Ranking minibinder variants against an Aha1-like domain

The starting design was a 63-residue helical minibinder that lay against its target mainly through its first and third helices and the loop leading into the third. The target was an Activator of Hsp90 ATPase homologue 1/2-like C-terminal domain-containing protein.

Target sequence: MDNIIERTVAASPSRVWELWTTPQGISAWWAPEGFRTDVTRLDLRPGGELVYTMTAVAPEQIAFMEQYGMPLATESRKFFVDVEEPSRLSYRSVIDFVPDHETYEHLTVVELSPEGEGTRIVMHIEPLHDEVWTERLTQGRTNELDNLAALVAAE

Starting design: MTRVEYLRMAAEDINKKFGFDIDASKVKTVDDLERLVSEEMNFVPLRDFLMRILKELIEKLRQ

The predicted pose of the binder on its target:
């Protein structure tokens, strides 16, 4: 069963769609503090690929990466499944960071609908390999939606 | 710097970067550090990119 996250934000459905589906939009809110997202490929159609890098740019993040011999930039990929502008977007993410677990793919579904002058976001999250990791992901996605809400409120 | 001192420095850097509270004095091996990081991660929201950073760090420390 999918976990469901709901969030209402102070931007139109078209603006929220843009923030999920354009290089400029994705770059505005996907990176953690101290990093910059750069989109290198965006094939916005079913079966299309989203390729992006996150690069350490804050001096203290750069110093941390260099201290431990880690690359400053890391590439990630997602694969679109449904693309129904401006109301429904779904994509698969690669889960390759679980200790002692094989790599797998994970589905996210985002539904957008008008609510007043804003947008109601409903995000369906496929469970990960176990309940603890699924709850951690749900909390992480909730935090990401809070970041999106803060971004559009400040506009 | 000794190997143990280096691993304890890494634990302190992880605490600072991720807001963890690892007791660096419990770190004697990379396996100790990995276990303590995993315990902290069980109770925090998942951020895919940051998990990749931690995975890479642990791999570098094993070298």
């Amino acid at each position: 069963m999918d976990n469901i996250i709901e969030r209402t934000v102070a931007a139109s459905p078209s603006r929220v769609w843009e923030l999920w589906t354009t290089p400029q939009g994705i770059s505005a809110w996907w990176a953690p503090e101290g990093f910059r997202t750069d989109v290198t490929r965006l094939d916005l159609r079913p079966g299309g690929e989203l390729v992006y890098t996150m690069t350490a740019v804050a001096p203290e993040q750069i110093a941390f990466m260099e201290q431990y011999g880690m690359p400053l930039a890391t590439e990630s990929r997602k694969f679109f499944v449904d693309v129904e502008e401006p109301s429904r977007l779904s994509y698969r993410s690669v889960i390759d960071f679980v200790p002692d677990h094989e790599t797998y793919e994970h589905l996210t579904v985002v539904e957008l609908s008008p609510e007043g002058e804003g947008t109601r976001i409903v995000m369906h999250i496929e469970p990960l390999h176990d309940e603890v990791w699924t709850e951690r992901l749900t909390q992480g996605r909730t935090n990401e939606l809070d970041n999106l809400a803060a971004l559009v409120a400040a506009e | 710097m000794t190997r143990v001192e280096y691993l304890r420095m890494a634990a302190e850097d992880i605490n600072k970067k991720f807001g963890f509270d690892i007791d660096a004095s419990k770190v004697k091996t990379v396996d100790d550090l990995e276990r303590l990081v995993s315990e902290e991660m069980n109770f925090v929201p998942l951020r895919d990119f940051l998990m990749r950073i931690l995975k890479e760090l642990i791999e570098k420390l094993r070298q």

The binder's first helix rested on target Phe64 and Tyr68, its loop ran past target Arg136, and its third helix stretched from target Phe97 across Phe35 to Met70. All structures and outcomes here were computed rather than measured, with each edit's effect inferred from a predicted interface.

Trial 1 changed binder alanine 10, which sat against target Tyr68, to isoleucine. The result was a large predicted loss. The binder could no longer be placed reliably, perhaps because a branched side chain needs more room than this close approach allows.

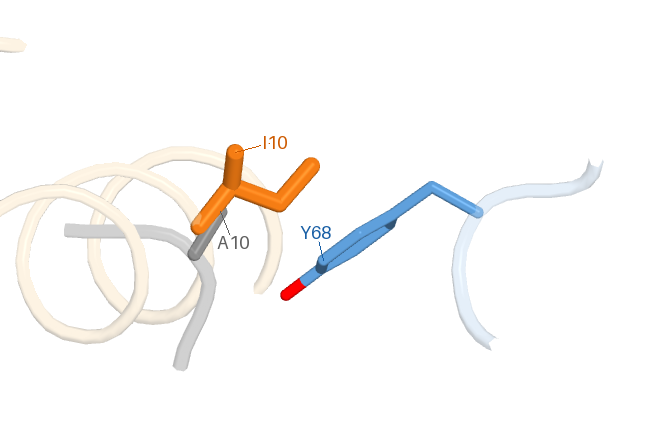
Alanine 10 to isoleucine beside target Tyr68, with the old side chain gray, the new one orange and target residues blue. Only one of the repeated predictions is pictured each time, with dashes for its possible hydrogen bonds; the text counts only contacts that most of the models share.

Trial 2 changed phenylalanine 49 to histidine in the third helix, where the ring touched target Pro32, Phe35, Met54 and Thr74. Predicted binding improved, and this became the running best. Histidine kept those neighbours, while binder Asp48 gained a salt bridge to target Arg141 and binder Ile53 reached target Phe35. The smaller, more polar ring may have let the helix settle differently, although binder Met51 left target Trp133.

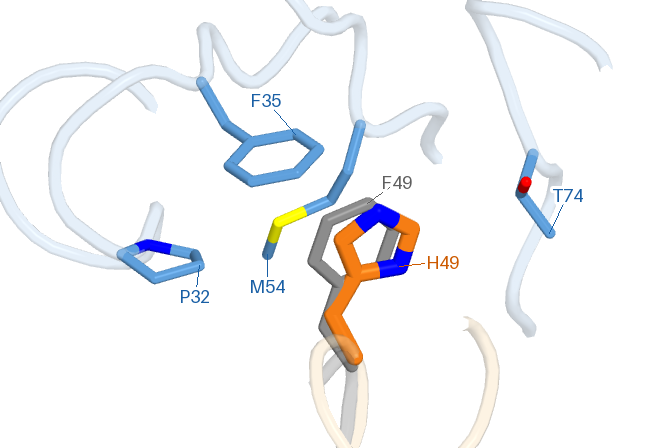
Phenylalanine 49 to histidine among target Pro32, Phe35, Met54 and Thr74.

With His49 carried forward, trial 3 combined tyrosine 6 to valine with leucine 46 to asparagine. The tyrosine had touched target Tyr68; the loop leucine had nestled against target Phe97, Trp133, Arg136 and Leu137. The predicted effect was strongly negative. The binder shifted, Val6 had no lasting contact, and Asn46 hydrogen-bonded to the backbone of target Trp30. Lost hydrophobic packing at either site could be responsible.

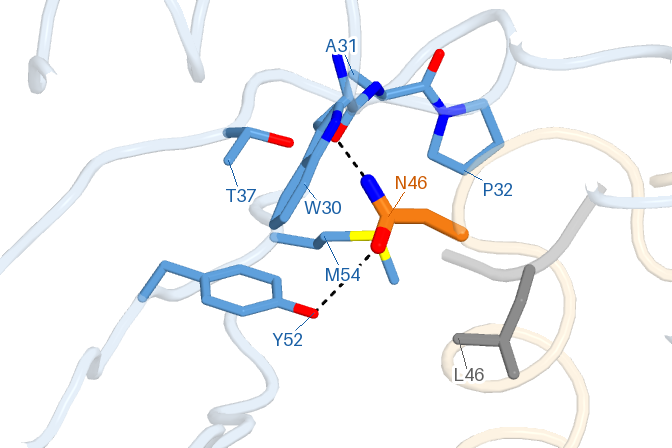
Leucine 46 to asparagine near target Trp30, Pro32 and Met54, with the old binder overlaid on the new pose.

Trial 4 paired leucine 46 to alanine with leucine 57 to arginine, the latter at a third-helix contact with target Tyr68 and Met70. Predicted binding fell sharply. No dependable arrangement emerged, so the reason is uncertain: one edit removed hydrophobic bulk, while the other brought charge to a largely nonpolar surface.

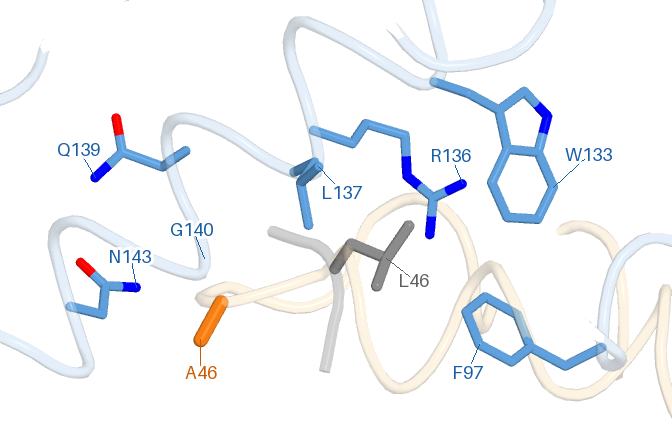
Leucine 46 to alanine, overlaid on the earlier pose, near target Phe97, Trp133, Arg136 and Leu137.

Trial 5 changed arginine 47 to lysine. In the running best, this loop arginine touched target Pro32 and formed a salt bridge with target Glu144. Predicted binding was essentially unchanged, and the edit was not kept. Lysine only grazed Pro32, suggesting that the salt bridge was dispensable.

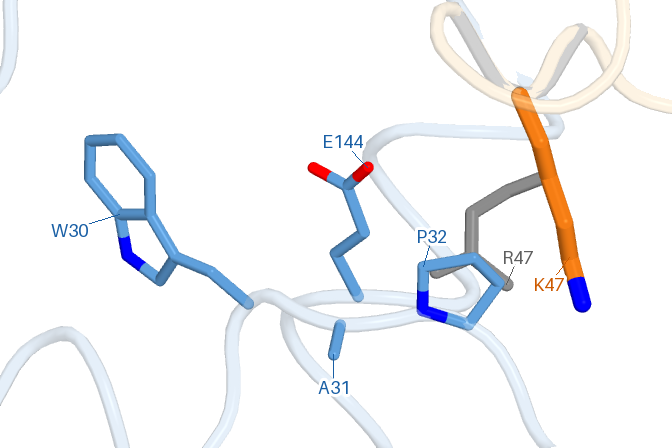
Arginine 47 to lysine near target Pro32 and Glu144.

Trial 6 changed valine 44, whose backbone hydrogen-bonded to target Arg136, to glutamate. A large predicted loss followed. The glutamate merely brushed target Gly140 and Asn143, while binder Pro45 and Leu46 lost their respective contacts with target Gln139 and Phe97. A charged residue here probably disturbed the seating of the loop.

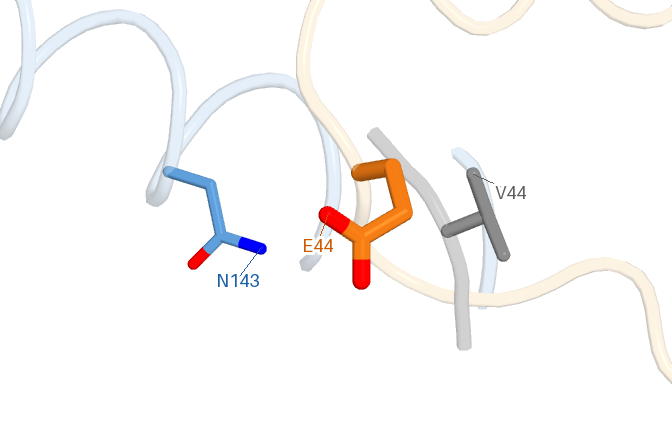
Valine 44 to glutamate near target Asn143, with the old binder overlaid on the new pose.

Trial 7 combined valine 44 to glutamate with asparagine 42 to threonine, at a second-helix position touching target Val132. Predicted binding was greatly reduced. The binder moved, with Glu44 hydrogen-bonding to target Asn143 and Thr42 making only faint contact. The new bond apparently could not make up for the disturbed loop.

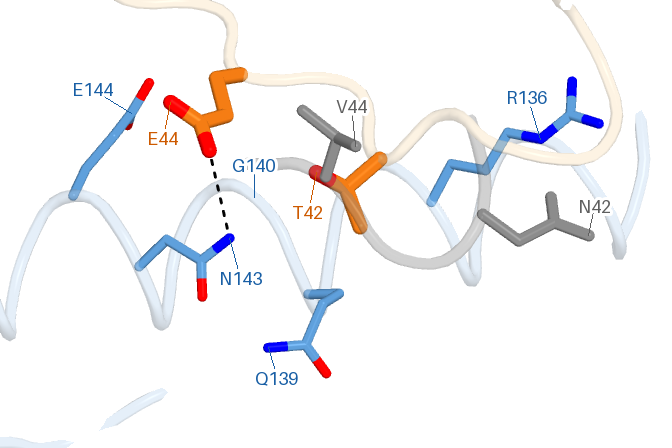
Valine 44 to glutamate and asparagine 42 to threonine near target Gly140 and Asn143, with the old binder overlaid on the new pose.

Trial 8 changed binder lysine 60 to methionine. Near the end of the third helix, the lysine had touched target Met70 and hydrogen-bonded to the backbone of target Gly69. The predicted effect was neutral, and lysine stayed. Methionine lay against Gly69 without the bond, which suggests that this peripheral interaction contributed little.

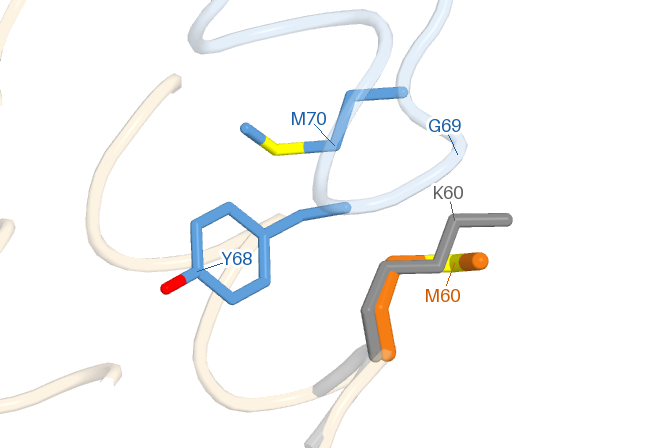
Lysine 60 to methionine beside target Tyr68, Gly69 and Met70.

Trial 9 changed asparagine 15 to arginine and isoleucine 53 to valine. The asparagine had no consistent target partner, while the isoleucine touched target Phe35 and Met65. Predicted binding held about level, and neither edit was kept. Arg15 stayed out of the interface and Val53 retained both neighbours, so a slightly smaller hydrophobic group seemed sufficient.

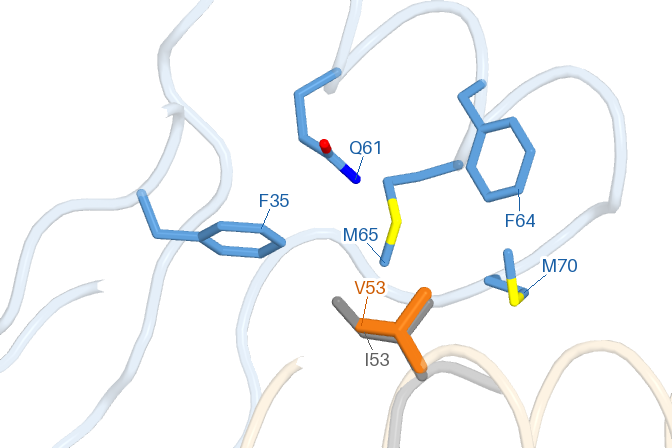
Isoleucine 53 to valine near target Phe35 and Met65.

Trial 10 joined alanine 10 to valine, beside target Tyr68, with aspartate 48 to glutamate. The aspartate had touched target Phe97 and paired with target Arg141. This brought a large predicted loss. Glu48 switched its salt bridge to target Lys78, and although Val10 still touched Tyr68, binder Tyr6, Met9 and Asp13 lost their packing against it. Crowding at position 10 would fit trial 1, but the longer acid may also have mattered.

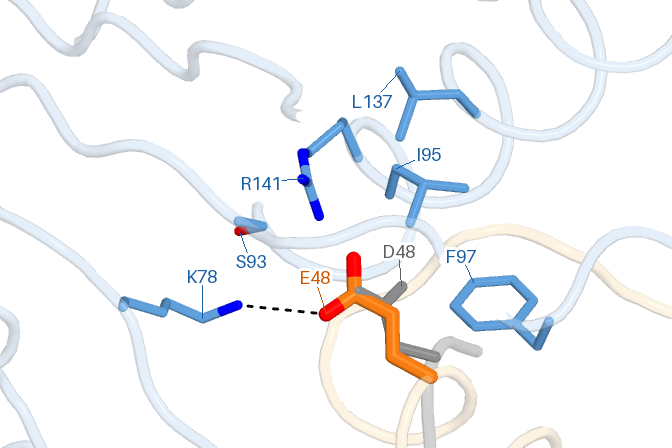
Aspartate 48 to glutamate near target Lys78, Phe97 and Arg141.

Trial 11 changed lysine 17, which hydrogen-bonded to target Gln61, to tyrosine, and leucine 57, against target Tyr68 and Met70, to glutamine. The predicted effect was heavily negative. Tyr17 met target Glu60 and Phe64, and Gln57 kept the leucine's neighbours and added Phe64, but binder Tyr6 and Met9 came off Tyr68. A polar residue may suit position 57 poorly, as trial 4 also suggested, though neither trial isolated it.

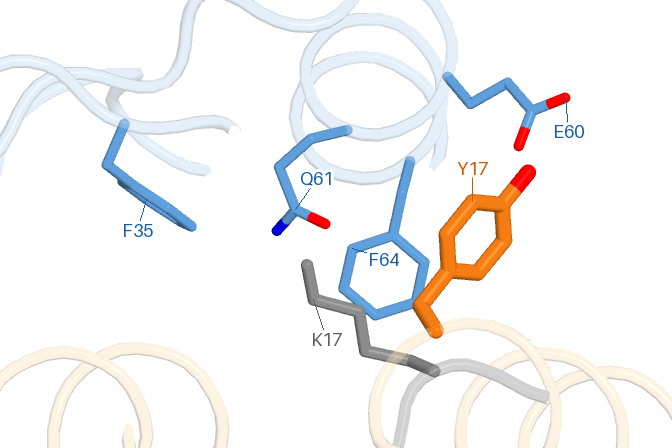
Lysine 17 to tyrosine near target Glu60, Gln61 and Phe64.

Trial 12 changed lysine 17 to glutamine, at the same first-helix contact with target Gln61. There was no appreciable predicted gain or loss, so the running best stood. Glutamine preserved the hydrogen bond and also touched target Phe64, implying that the positive charge was not required.

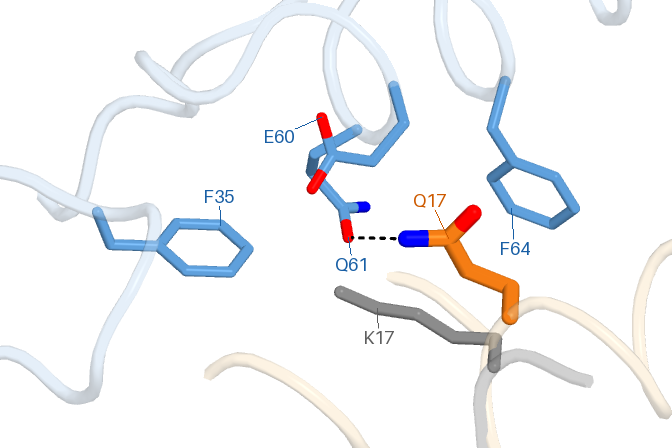
Lysine 17 to glutamine near target Glu60, Gln61 and Phe64.

Trial 13 changed leucine 46 to glutamate and arginine 47 to asparagine. The leucine had occupied the patch around target Trp133, and the arginine had reached target Pro32 and Glu144. Predicted binding dropped steeply. Both replacements made only glancing contact. An acid is probably a poor match for that hydrophobic patch, though the two edits cannot be separated.

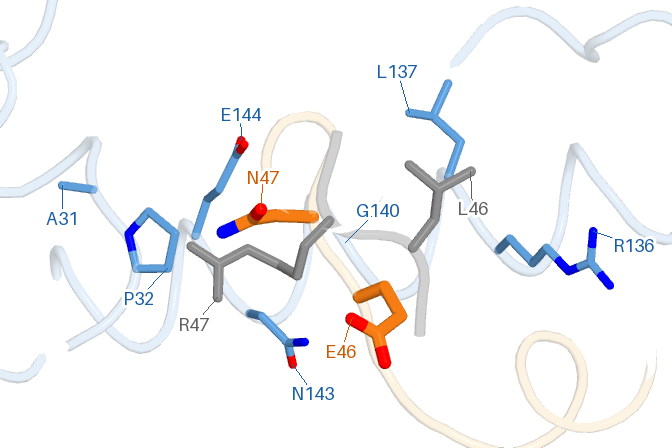
Leucine 46 to glutamate and arginine 47 to asparagine near target Pro32, Gly140, Asn143 and Glu144.

Trial 14 paired aspartate 13 to arginine with leucine 50 to alanine. The aspartate had lain against target Phe64 and hydrogen-bonded to target Tyr68; the leucine had touched target Pro32. The predicted loss was large. Arg13 bonded to target Gln67 instead, and Ala50 made no persistent contact. Losing the Tyr68 bond, the leucine's packing or both could explain it.

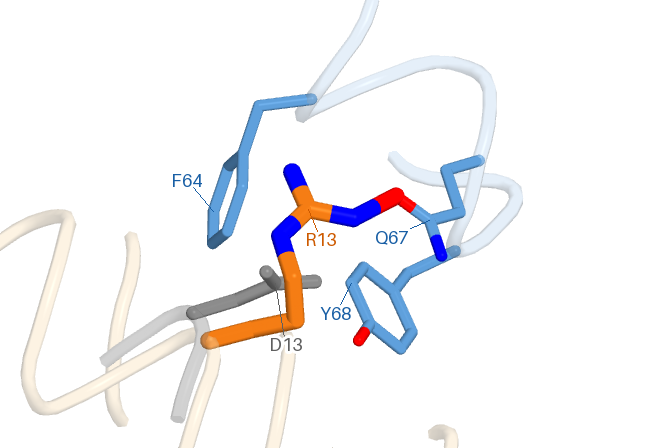
Aspartate 13 to arginine near target Phe64, Gln67 and Tyr68.

Trial 15 changed only leucine 46 to glycine, at the loop's contact with target Phe97, Trp133, Arg136 and Leu137. Predicted binding was much reduced. The binder changed position, leaving Gly46 skimming target Trp30, Met54 and Glu144. Glycine offers no side chain for packing and adds flexibility, and either could have unseated the loop.

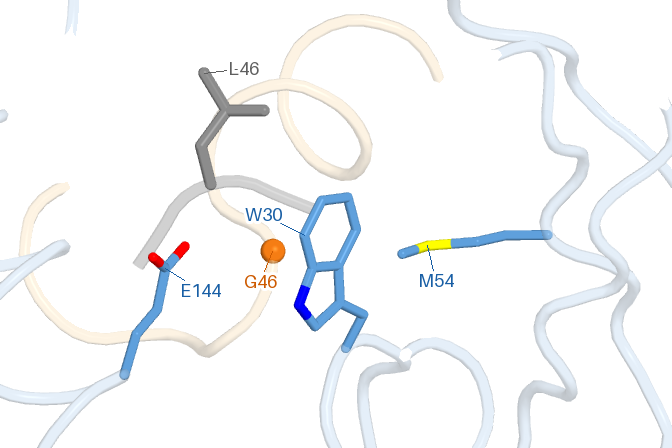
Leucine 46 to glycine near target Trp30, Met54 and Glu144, with the old binder overlaid on the new pose.

Trial 16 changed leucine 46 to tyrosine against the same patch, where the leucine also shared a backbone hydrogen bond with target Arg136. The predicted effect was strongly negative. Tyrosine kept all those contacts, but neighbouring binder Arg47 lost target Pro32 and Glu144. The bulkier ring may have fitted only by displacing the rest of the loop.

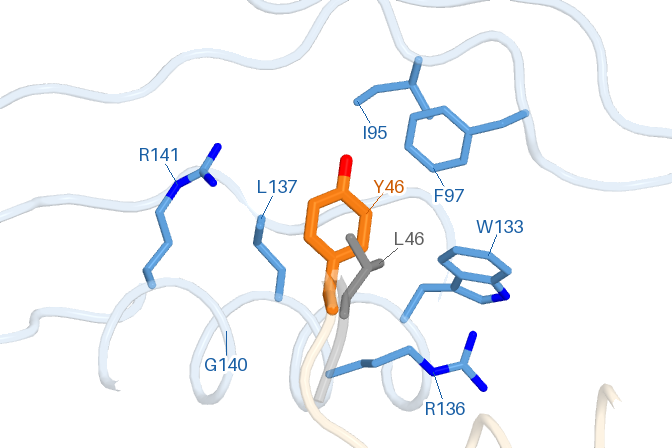
Leucine 46 to tyrosine among target Phe97, Trp133, Arg136 and Leu137.

Trial 17 changed arginine 47, beside target Pro32 and Glu144, to leucine, and isoleucine 53, on target Phe35 and Met65, to valine. Together they gave a large predicted loss. Val53 kept its partners, while Leu47 moved to target Arg136 and Leu137. Since valine was tolerated in trial 9, the likelier cause is a hydrophobic residue at 47 drawing the loop into another arrangement.

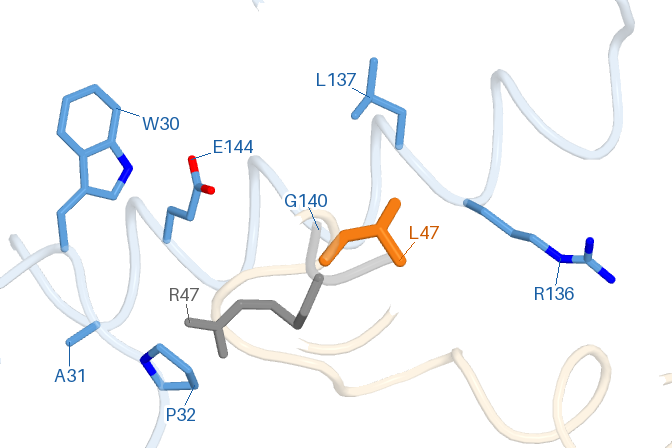
Arginine 47 to leucine near target Pro32, Arg136, Leu137 and Glu144.

Trial 18 combined lysine 17 to isoleucine with methionine 51 to leucine. The lysine had bonded to target Gln61, and the third-helix methionine had touched target Phe97. The predicted gain was large, making this the running best. Ile17 lay against target Glu60, Gln61 and Phe64, and Leu51 reached target Trp133 as well as Phe97. Target Arg136 traded hydrogen bonds with binder Met41 and Val44 for bonds with binder Ser38. Better hydrophobic fit at either site is plausible, but neither edit was tested alone.

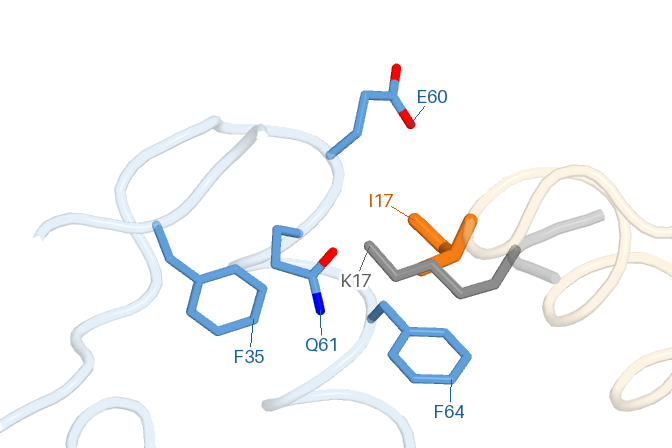
Lysine 17 to isoleucine near target Glu60, Gln61 and Phe64.

The best design overall carried Ile17, His49 and Leu51, and its predicted binding was greatly improved over the start, with a confidently modelled interface.

Final design: MTRVEYLRMAAEDINKIFGFDIDASKVKTVDDLERLVSEEMNFVPLRDHLLRILKELIEKLRQ

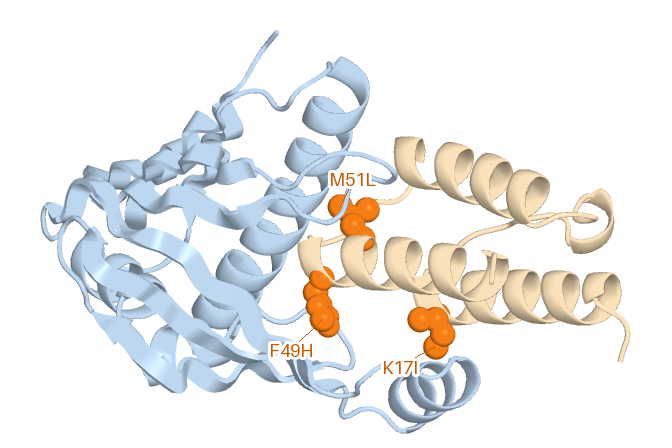
The whole final complex, with the target pale blue, the binder pale orange and side chains that differ from the start as orange spheres.

Against this target, the predictions favored close packing around target Phe64 and Tyr68, supplied by a small alanine at binder position 10, a hydrogen-bonding aspartate at 13, and hydrophobic Ile17 and Leu57. Along the third helix, they preferred histidine to phenylalanine at 49, beside target Phe35, Met54 and Thr74. The best design also placed binder Leu50 on target Pro32, Leu51 on target Phe97 and Trp133, and Asp48 opposite target Arg141. Apart from positions 10 and 49, these preferences rested on paired edits.

In the binder's loop, the predictions favored valine over glutamate at 44, a long, positively charged side chain at 47, and leucine at 46. Leu46 was no longer among the final design's steady contacts, so its role may include shaping the loop. Positions 15, 53 and 60 tolerated the substitutions tried, at least with that loop intact. The predictions argued most directly against extra bulk at 10, an acid at 44 and replacing Leu46, and more tentatively against a hydrophobic residue at 47 or a polar one at 57.